Q: The target is a host attachment protein from Gammaproteobacteria.

Target sequence: MTIWVVAADAARARIFSADTPQGGLREVTDLVHPESRAHARDAASDEPGTTFDRMGQGQHSMGKKVEPKDEEALRFAKELATMLDSARTAGQYDRLYVVASPRFLGVLRDALGESTRKLVAADIDKNLVAHKVEEIRAHLPARL

Starting binder sequence: QESPFDIVRNFLLKYRDIRVMINNFPDGTIVLSVKMKSSDDQKEKFEKEFEKYAKKYGLKGYIIFSNSLEEYLKYQSLLLKLVDKYKKNQ

The predicted pose of the binder on its target:
Amino acid sequence: MTIWVVAADAARARIFSADTPQGGLREVTDLVHPESRAHARDAASDEPGTTFDRMGQGQHSMGKKVEPKDEEALRFAKELATMLDSARTAGQYDRLYVVASPRFLGVLRDALGESTRKLVAADIDKNLVAHKVEEIRAHLPARL
Amino acid sequence: QESPFDIVRNFLLKYRDIRVMINNFPDGTIVLSVKMKSSDDQKEKFEKEFEKYAKKYGLKGYIIFSNSLEEYLKYQSLLLKLVDKYKKNQ
């Protein structure tokens, strides 16, 4: 049994393999698709009196207009899903764990093929992509 | 410090509007698959900077540039299969 763990956010994905259900993670590949930092909201420069959830402001308002950085995040999620679907078909993994923020996790799961979605054993609703591999492993079940 | 992935990720921190897949083969070879909207001169500069950086950390690396998203996705799939095949032949 080959187990993969994918830790991702809108800008990058790290793919790990576990050789045993109790073992550590070995990094297999990284995808880096950095979002422009000029598009990110800077918390230190908050608009007067408010800090908006990106999902509650630009994504949900009138006619569902998608800002360029959100469009790139959706595109990246589709690219990642396509890669995971292809790798499943090629027999490269038998079980999948996904680690991502709730918003990105939802977009990624929607983009996955049905057969691949069935191999997702668990989701971890945290953005841990920048964390050390040992910390990522610690947020996963002791037995994968 | 660490893994070859950490080393390469640190190199990539200063770049924007770039897509990179980092592959580490069991023999220690690093292959980057890169899509960037840049002139040939800028791609050559990127390659020279990466080679210099990688050598500083004792890594041997190669770069494959893609000119379209379709080509990038093709290399992404191919490289992932090659890494897997290389691992199984150990």

A: The structures and binding effects that follow may be plausible, but all are computed and none is measured.

Q: What does R9K+R19K+I22R do to the binder?

A: It is predicted to bind far more weakly. In the parent, Arg9 forms salt bridges with the target's Glu27 and Asp30, Arg19 forms one with Glu79, and Ile22 pairs its backbone with Asp30. The variant has no reliable placement on the target, so the contacts cannot show which mutation matters.

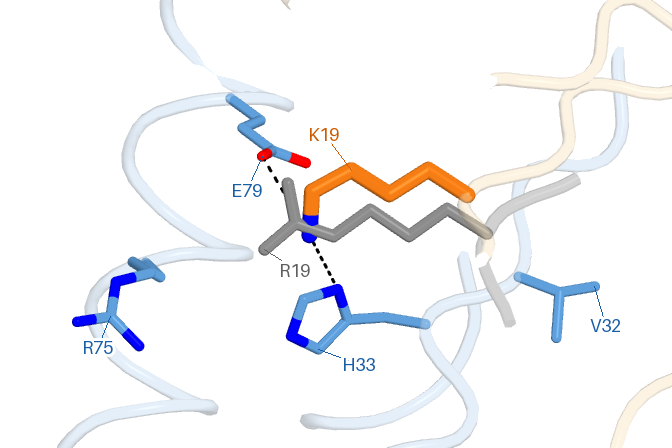
R19K near the target's Val32, His33, Arg75 and Glu79, with the old side chain gray, the new one orange and target residues blue. These views use one predicted model apiece and draw its polar contacts as dashes; the discussion ignores those that don't recur across predictions.

Q: And S3A+L80F+K87M?

A: The predicted effect is negative. Phe80, in the binder's third helix, reaches more target residues than leucine, adding Ile15 and Val28, but loses a backbone hydrogen bond to Gln92. Uncharged Met87 gives up a salt bridge to the target's Asp19, while Ser3 has little contact to lose. Those polar losses may outweigh the added packing.

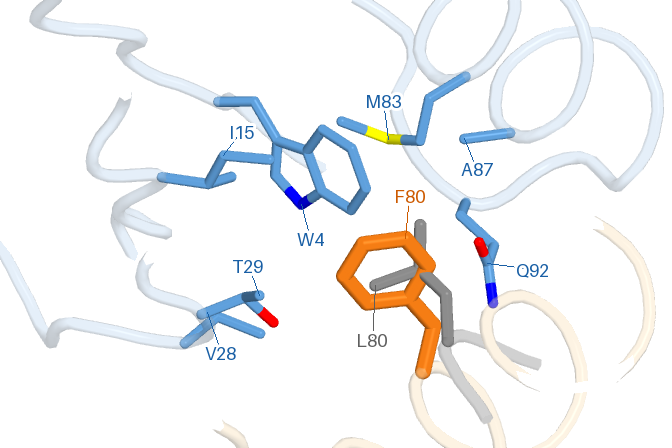
L80F among the target's Trp4, Ile15, Val28, Thr29, Met83 and Gln92.

Q: How does F5L+Y72W fare?

A: It comes out far behind in the prediction. Phe5, in the binder's first helix, lies across the target strand from Glu27 to Asp30, whereas leucine reaches only Glu27. Trp72 rests against the target's Leu31, which tyrosine only grazes. The lost ring at position 5 is the likelier cause, though the two mutations are not separated here.

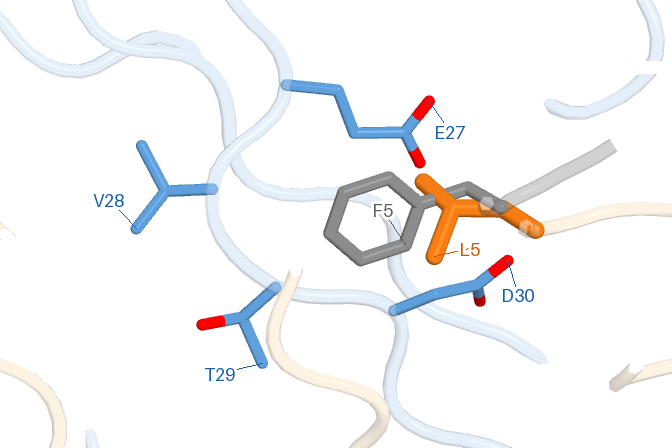
F5L beside the target's Glu27, Val28, Thr29 and Asp30.

Q: What about R16W+R19L+K81F?

A: This combination is expected to hurt. In a binder loop, Trp16 gains contact with the target's Ser36 and Arg37. However, Leu19 loses arginine's hydrogen bond to His33 and salt bridge to Glu79, and Phe81 loses lysine's contact with Ala90. Any of the three could contribute.

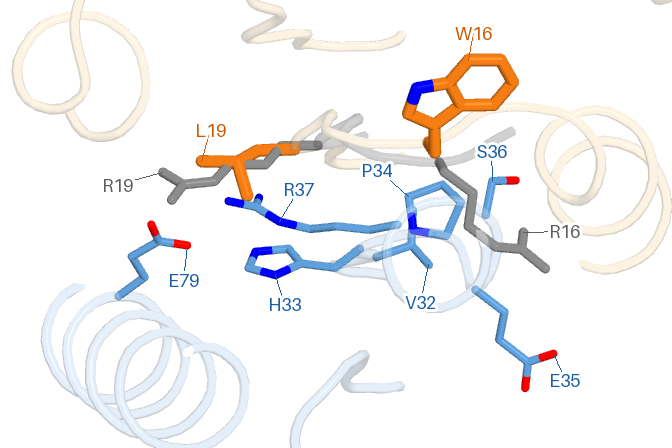
R19L and R16W with the target's Val32 to Arg37 and Glu79.

Q: What happens with L69P?

A: Predicted binding is about the same. Leu69, in the third helix, only brushes the target's Glu79, and proline makes no lasting contact. Proline often disrupts helices, but this position seems to tolerate it.

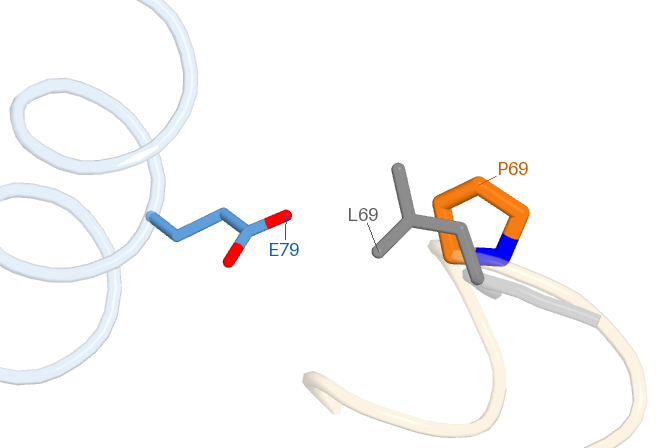
L69P near the target's Glu79.

Q: And F5L by itself?

A: It is expected to reduce affinity sharply. Leucine again keeps the target's Glu27 but loses Val28, Thr29 and Asp30, and the binder's Arg9 loses its salt bridge to Glu27. This mutation alone is enough for a large loss, probably because a broad, flat ring covers the strand as a smaller, branched side chain cannot.

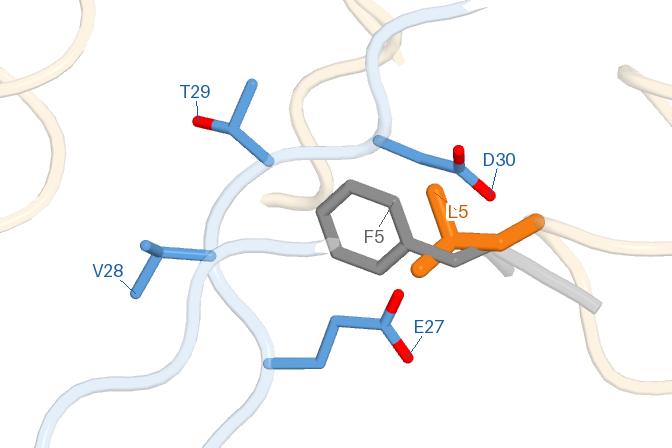
F5L against the target's Glu27 to Asp30.

Q: What does N23F do?

A: It is predicted to bind more tightly, and becomes the parent. On the binder's first strand, Asn23 hydrogen-bonds to the target's Thr29, while phenylalanine packs against it. Threonine has a methyl group as well as a hydroxyl, so covering it may be worth more than a hydrogen bond that water could equally supply.

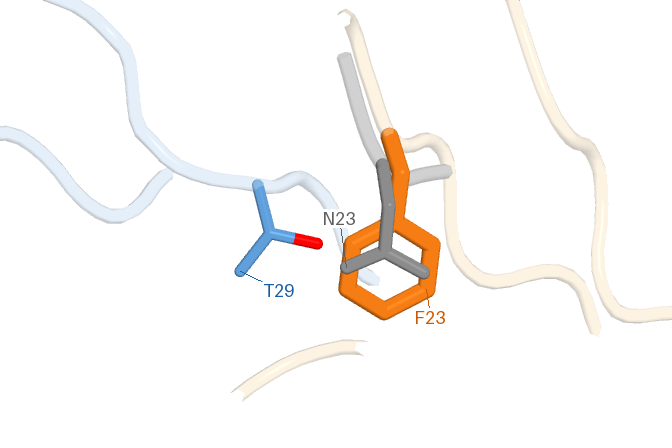
N23F beside the target's Thr29.

Q: How about M21L?

A: The predicted effect is strongly negative. Met21, on the same strand, touches both Thr29 and Leu31 of the target, but leucine keeps only Leu31. The binder's Leu80 also shifts its contacts, losing its backbone hydrogen bond to Gln92. Methionine's long, flexible chain seems to fit where a branched one does not.

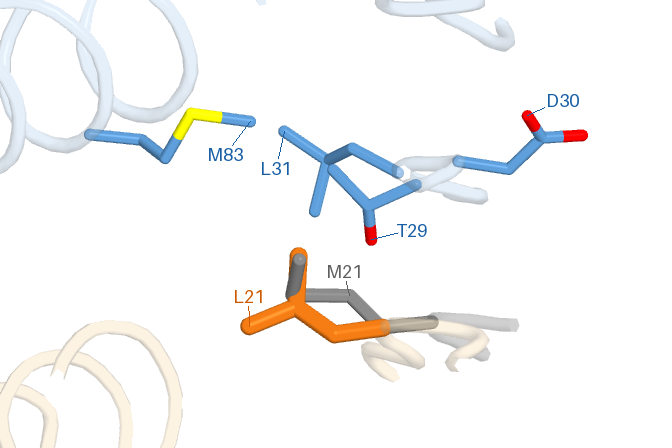
M21L with the target's Thr29, Asp30, Leu31 and Met83.

Q: What is the outcome for F5L+R16K?

A: It is expected to hurt badly. Leu5 once more reaches only the target's Glu27, and position 16 hardly meets the target as either arginine or lysine. Given F5L's effect on its own, the missing ring probably explains the loss.

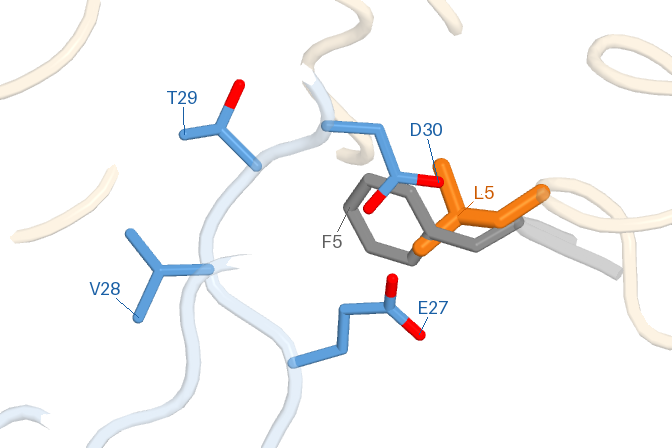
F5L alongside the target's Glu27, Val28, Thr29 and Asp30.

Q: And F5N+Y15L+F23Y?

A: Much weaker binding is predicted. Asn5 hydrogen-bonds to the target's Glu27 but leaves Val28 through Asp30 uncovered. Tyr23 keeps the contact with Thr29, and position 15 only skims Pro34 either way. This suggests that a hydrogen bond cannot replace Phe5's packing, although the other mutations may contribute.

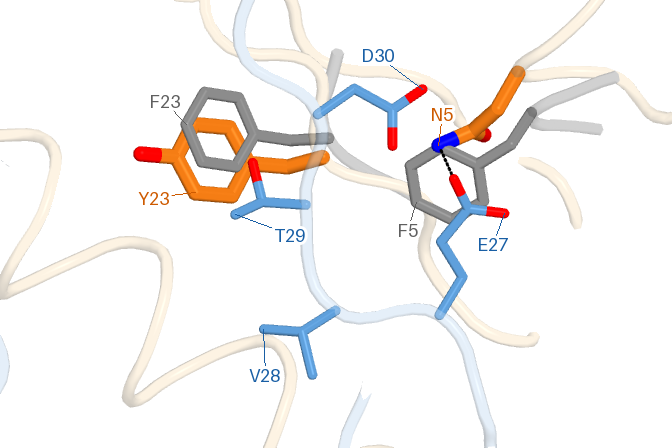
F5N and F23Y along the target's Glu27 to Asp30.

Q: Where does L13N+I18V+M21F land?

A: Far behind the parent in the prediction. Position 13 has no stable target contact before or after, and Val18 keeps isoleucine's contact with the target's Pro34. Phe21 touches Leu31 and Met83 but loses Thr29, just as Leu21 does. That shared loss points to position 21, without proving it.

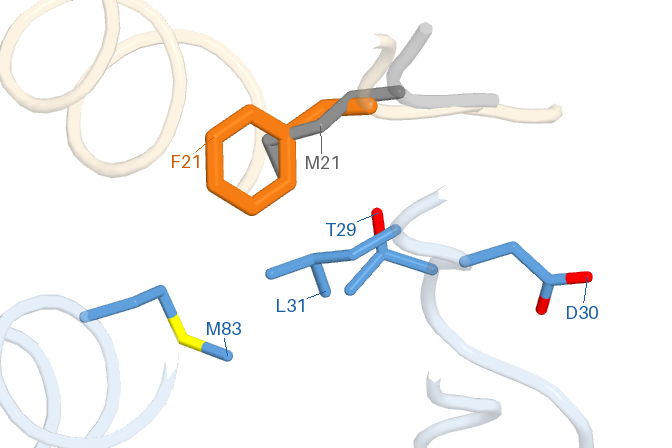
M21F near the target's Thr29, Asp30, Leu31 and Met83.

Q: What does R19L+K81N give?

A: It is expected to enhance affinity, and both mutations are carried forward. The binder shifts on the target. Leu19 trades arginine's salt bridge with Glu79 for packing against Leu31, Phe76 and Glu79, and removes a positive charge near Arg75. The binder's Lys35 now pairs with Glu79 instead. Asn81 hydrogen-bonds to the target's Gln92, which lysine only grazes. R19L also appears in an earlier variant predicted to lose, so its value may depend on its partners, and neither mutation can take sole credit.

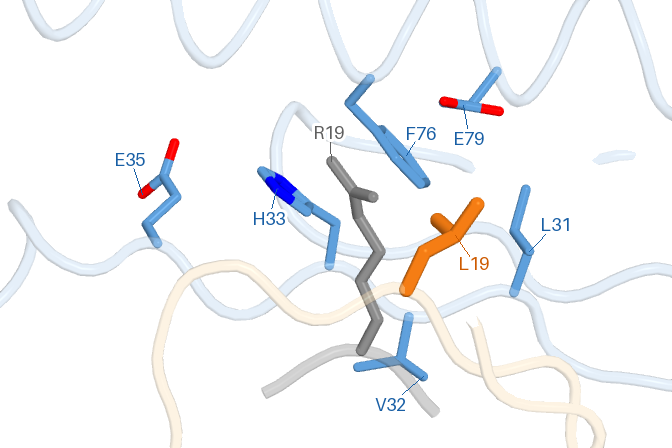
R19L with the target's Leu31, Val32, His33, Phe76 and Glu79.

Q: How does Q1G+Y72L+K87R compare?

A: It comes out ahead in the prediction and becomes the parent. Neither Gly1 nor Leu72 holds a target contact, and Arg87, like lysine, lies against the target's Arg26 despite their like charges. Elsewhere, Phe5 regains the target's Val28, while Leu19 exchanges Phe76 for His33 and the Lys35 salt bridge disappears. The contacts offer no clear explanation for the gain.

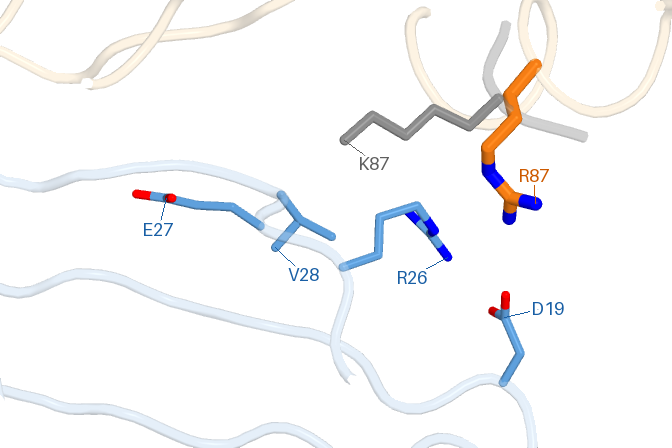
K87R near the target's Asp19, Arg26, Glu27 and Val28.

Q: What about F5I+I18V+L69Y?

A: The predicted effect is negative. Ile5 keeps the target's Glu27 and Asp30 but misses Val28 and Thr29. Val18 still touches Pro34, and Tyr69 swaps leucine's contact with Thr82 for a hydrogen bond to Glu79. Reduced coverage by position 5 is the likely cause, in line with the leucine and asparagine variants.

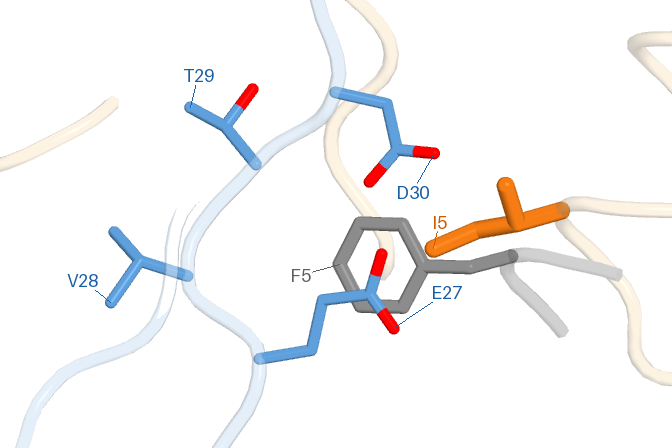
F5I beside the target's Glu27 to Asp30.

Q: And R16G?

A: Little change is predicted, so the parent stays. Arg16 here hydrogen-bonds to the backbone of the target's Glu35 and rests on Ser36 and Arg37, and glycine gives all that up. Either these loop contacts are worth little, or a new salt bridge between the binder's Asp17 and the target's Arg75 compensates.

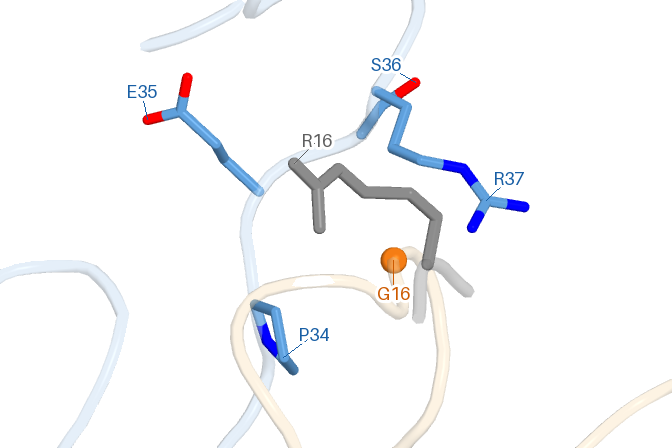
R16G by the target's Pro34, Glu35, Ser36 and Arg37.

Q: What does I18V+L19M do?

A: It comes out level in the prediction and is not kept. Met19 meets the same target residues as leucine: Leu31, His33 and Glu79. The shorter Val18 loosens its contact with Pro34. Both swaps preserve nonpolar character, which appears to be enough here.

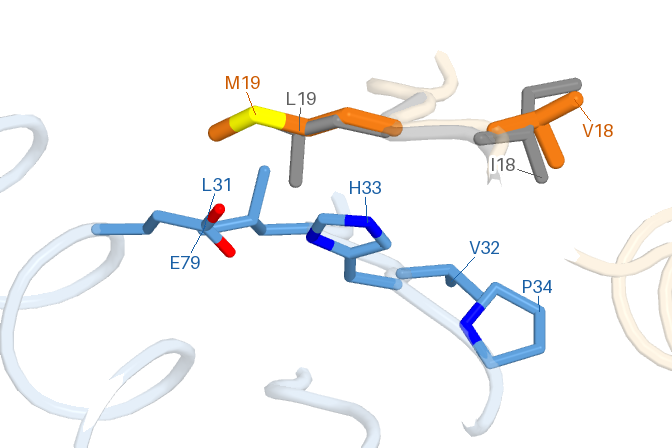
L19M and I18V with the target's Leu31 to Pro34 and Glu79.

Q: How does R9G+R16K+R87Q fare?

A: Expected affinity is essentially unchanged, and the parent stays. Gly9 loses the salt bridges to the target's Glu27 and Asp30, but also removes a positive charge near its Arg12 and Arg14, and the binder's Asp6 now pairs with Arg12. Lys16 nearly leaves the target, while Gln87 touches Arg26 without charge repulsion. Lost attraction and relieved repulsion may roughly cancel.

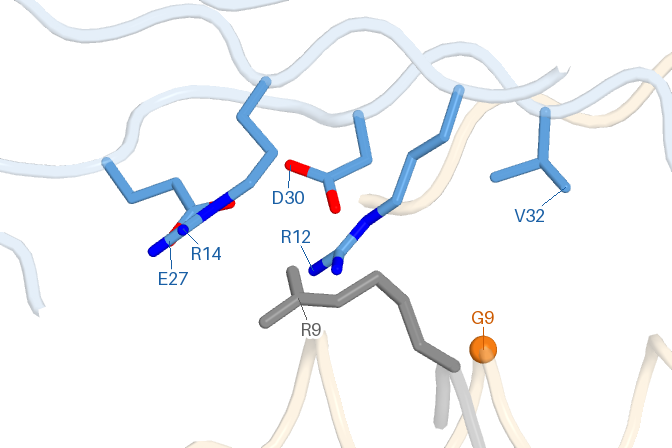
R9G near the target's Arg12, Arg14, Glu27, Asp30 and Val32.

Q: And D40K?

A: The predicted effect is neutral. Position 40, in the binder's second helix, has no lasting target contact with either side chain, which probably explains why reversing its charge matters so little.

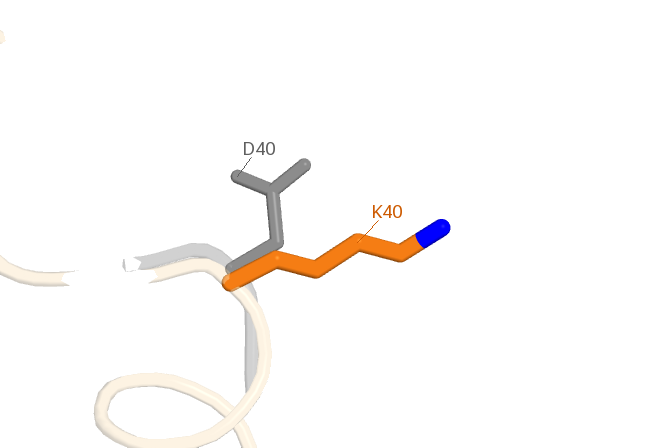
D40K, with no target residue close enough to be drawn.

Q: Which design is best overall?

A: The one carrying Q1G+R19L+N23F+Y72L+K81N+K87R. It is predicted to bind far more tightly than the starting binder, and its interface is modelled with confidence.

Its sequence is: GESPFDIVRNFLLKYRDILVMIFNFPDGTIVLSVKMKSSDDQKEKFEKEFEKYAKKYGLKGYIIFSNSLEELLKYQSLLLNLVDKYRKNQ

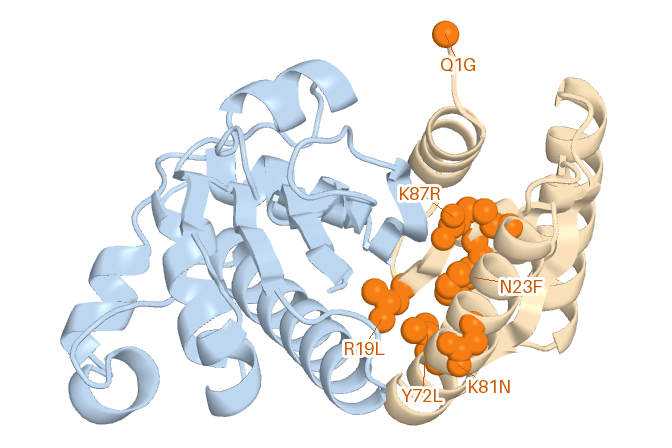
The final complex, with the target pale blue, the binder pale orange and side chains that differ from the start as orange spheres.

Q: What does this target want from a binder?

A: The predictions favor pairing with the target's strand and covering its side chains. The binder's Val20 and Ile22 make backbone hydrogen bonds with the target's Val32 and Asp30. Around that pairing, the best-supported choices are phenylalanine at binder position 5, spanning the target's Glu27 to Asp30, methionine at 21, bridging Thr29 and Leu31, and phenylalanine at 23, on Thr29.

With less certainty, since they change only in combinations, the predictions favor leucine or methionine at 19, against the target's Leu31, His33 and Glu79, and leucine at 80 and asparagine at 81, beside its Gln92. Binder positions 16 and 40 look permissive, and even Arg9's salt bridges appear replaceable.

They argue against smaller or polar side chains at 5, and branched or probably aromatic ones at 21. Extra bulk or a new hydrogen bond is no guarantee of tighter predicted binding, especially when the variant loses its packing on the target's Thr29.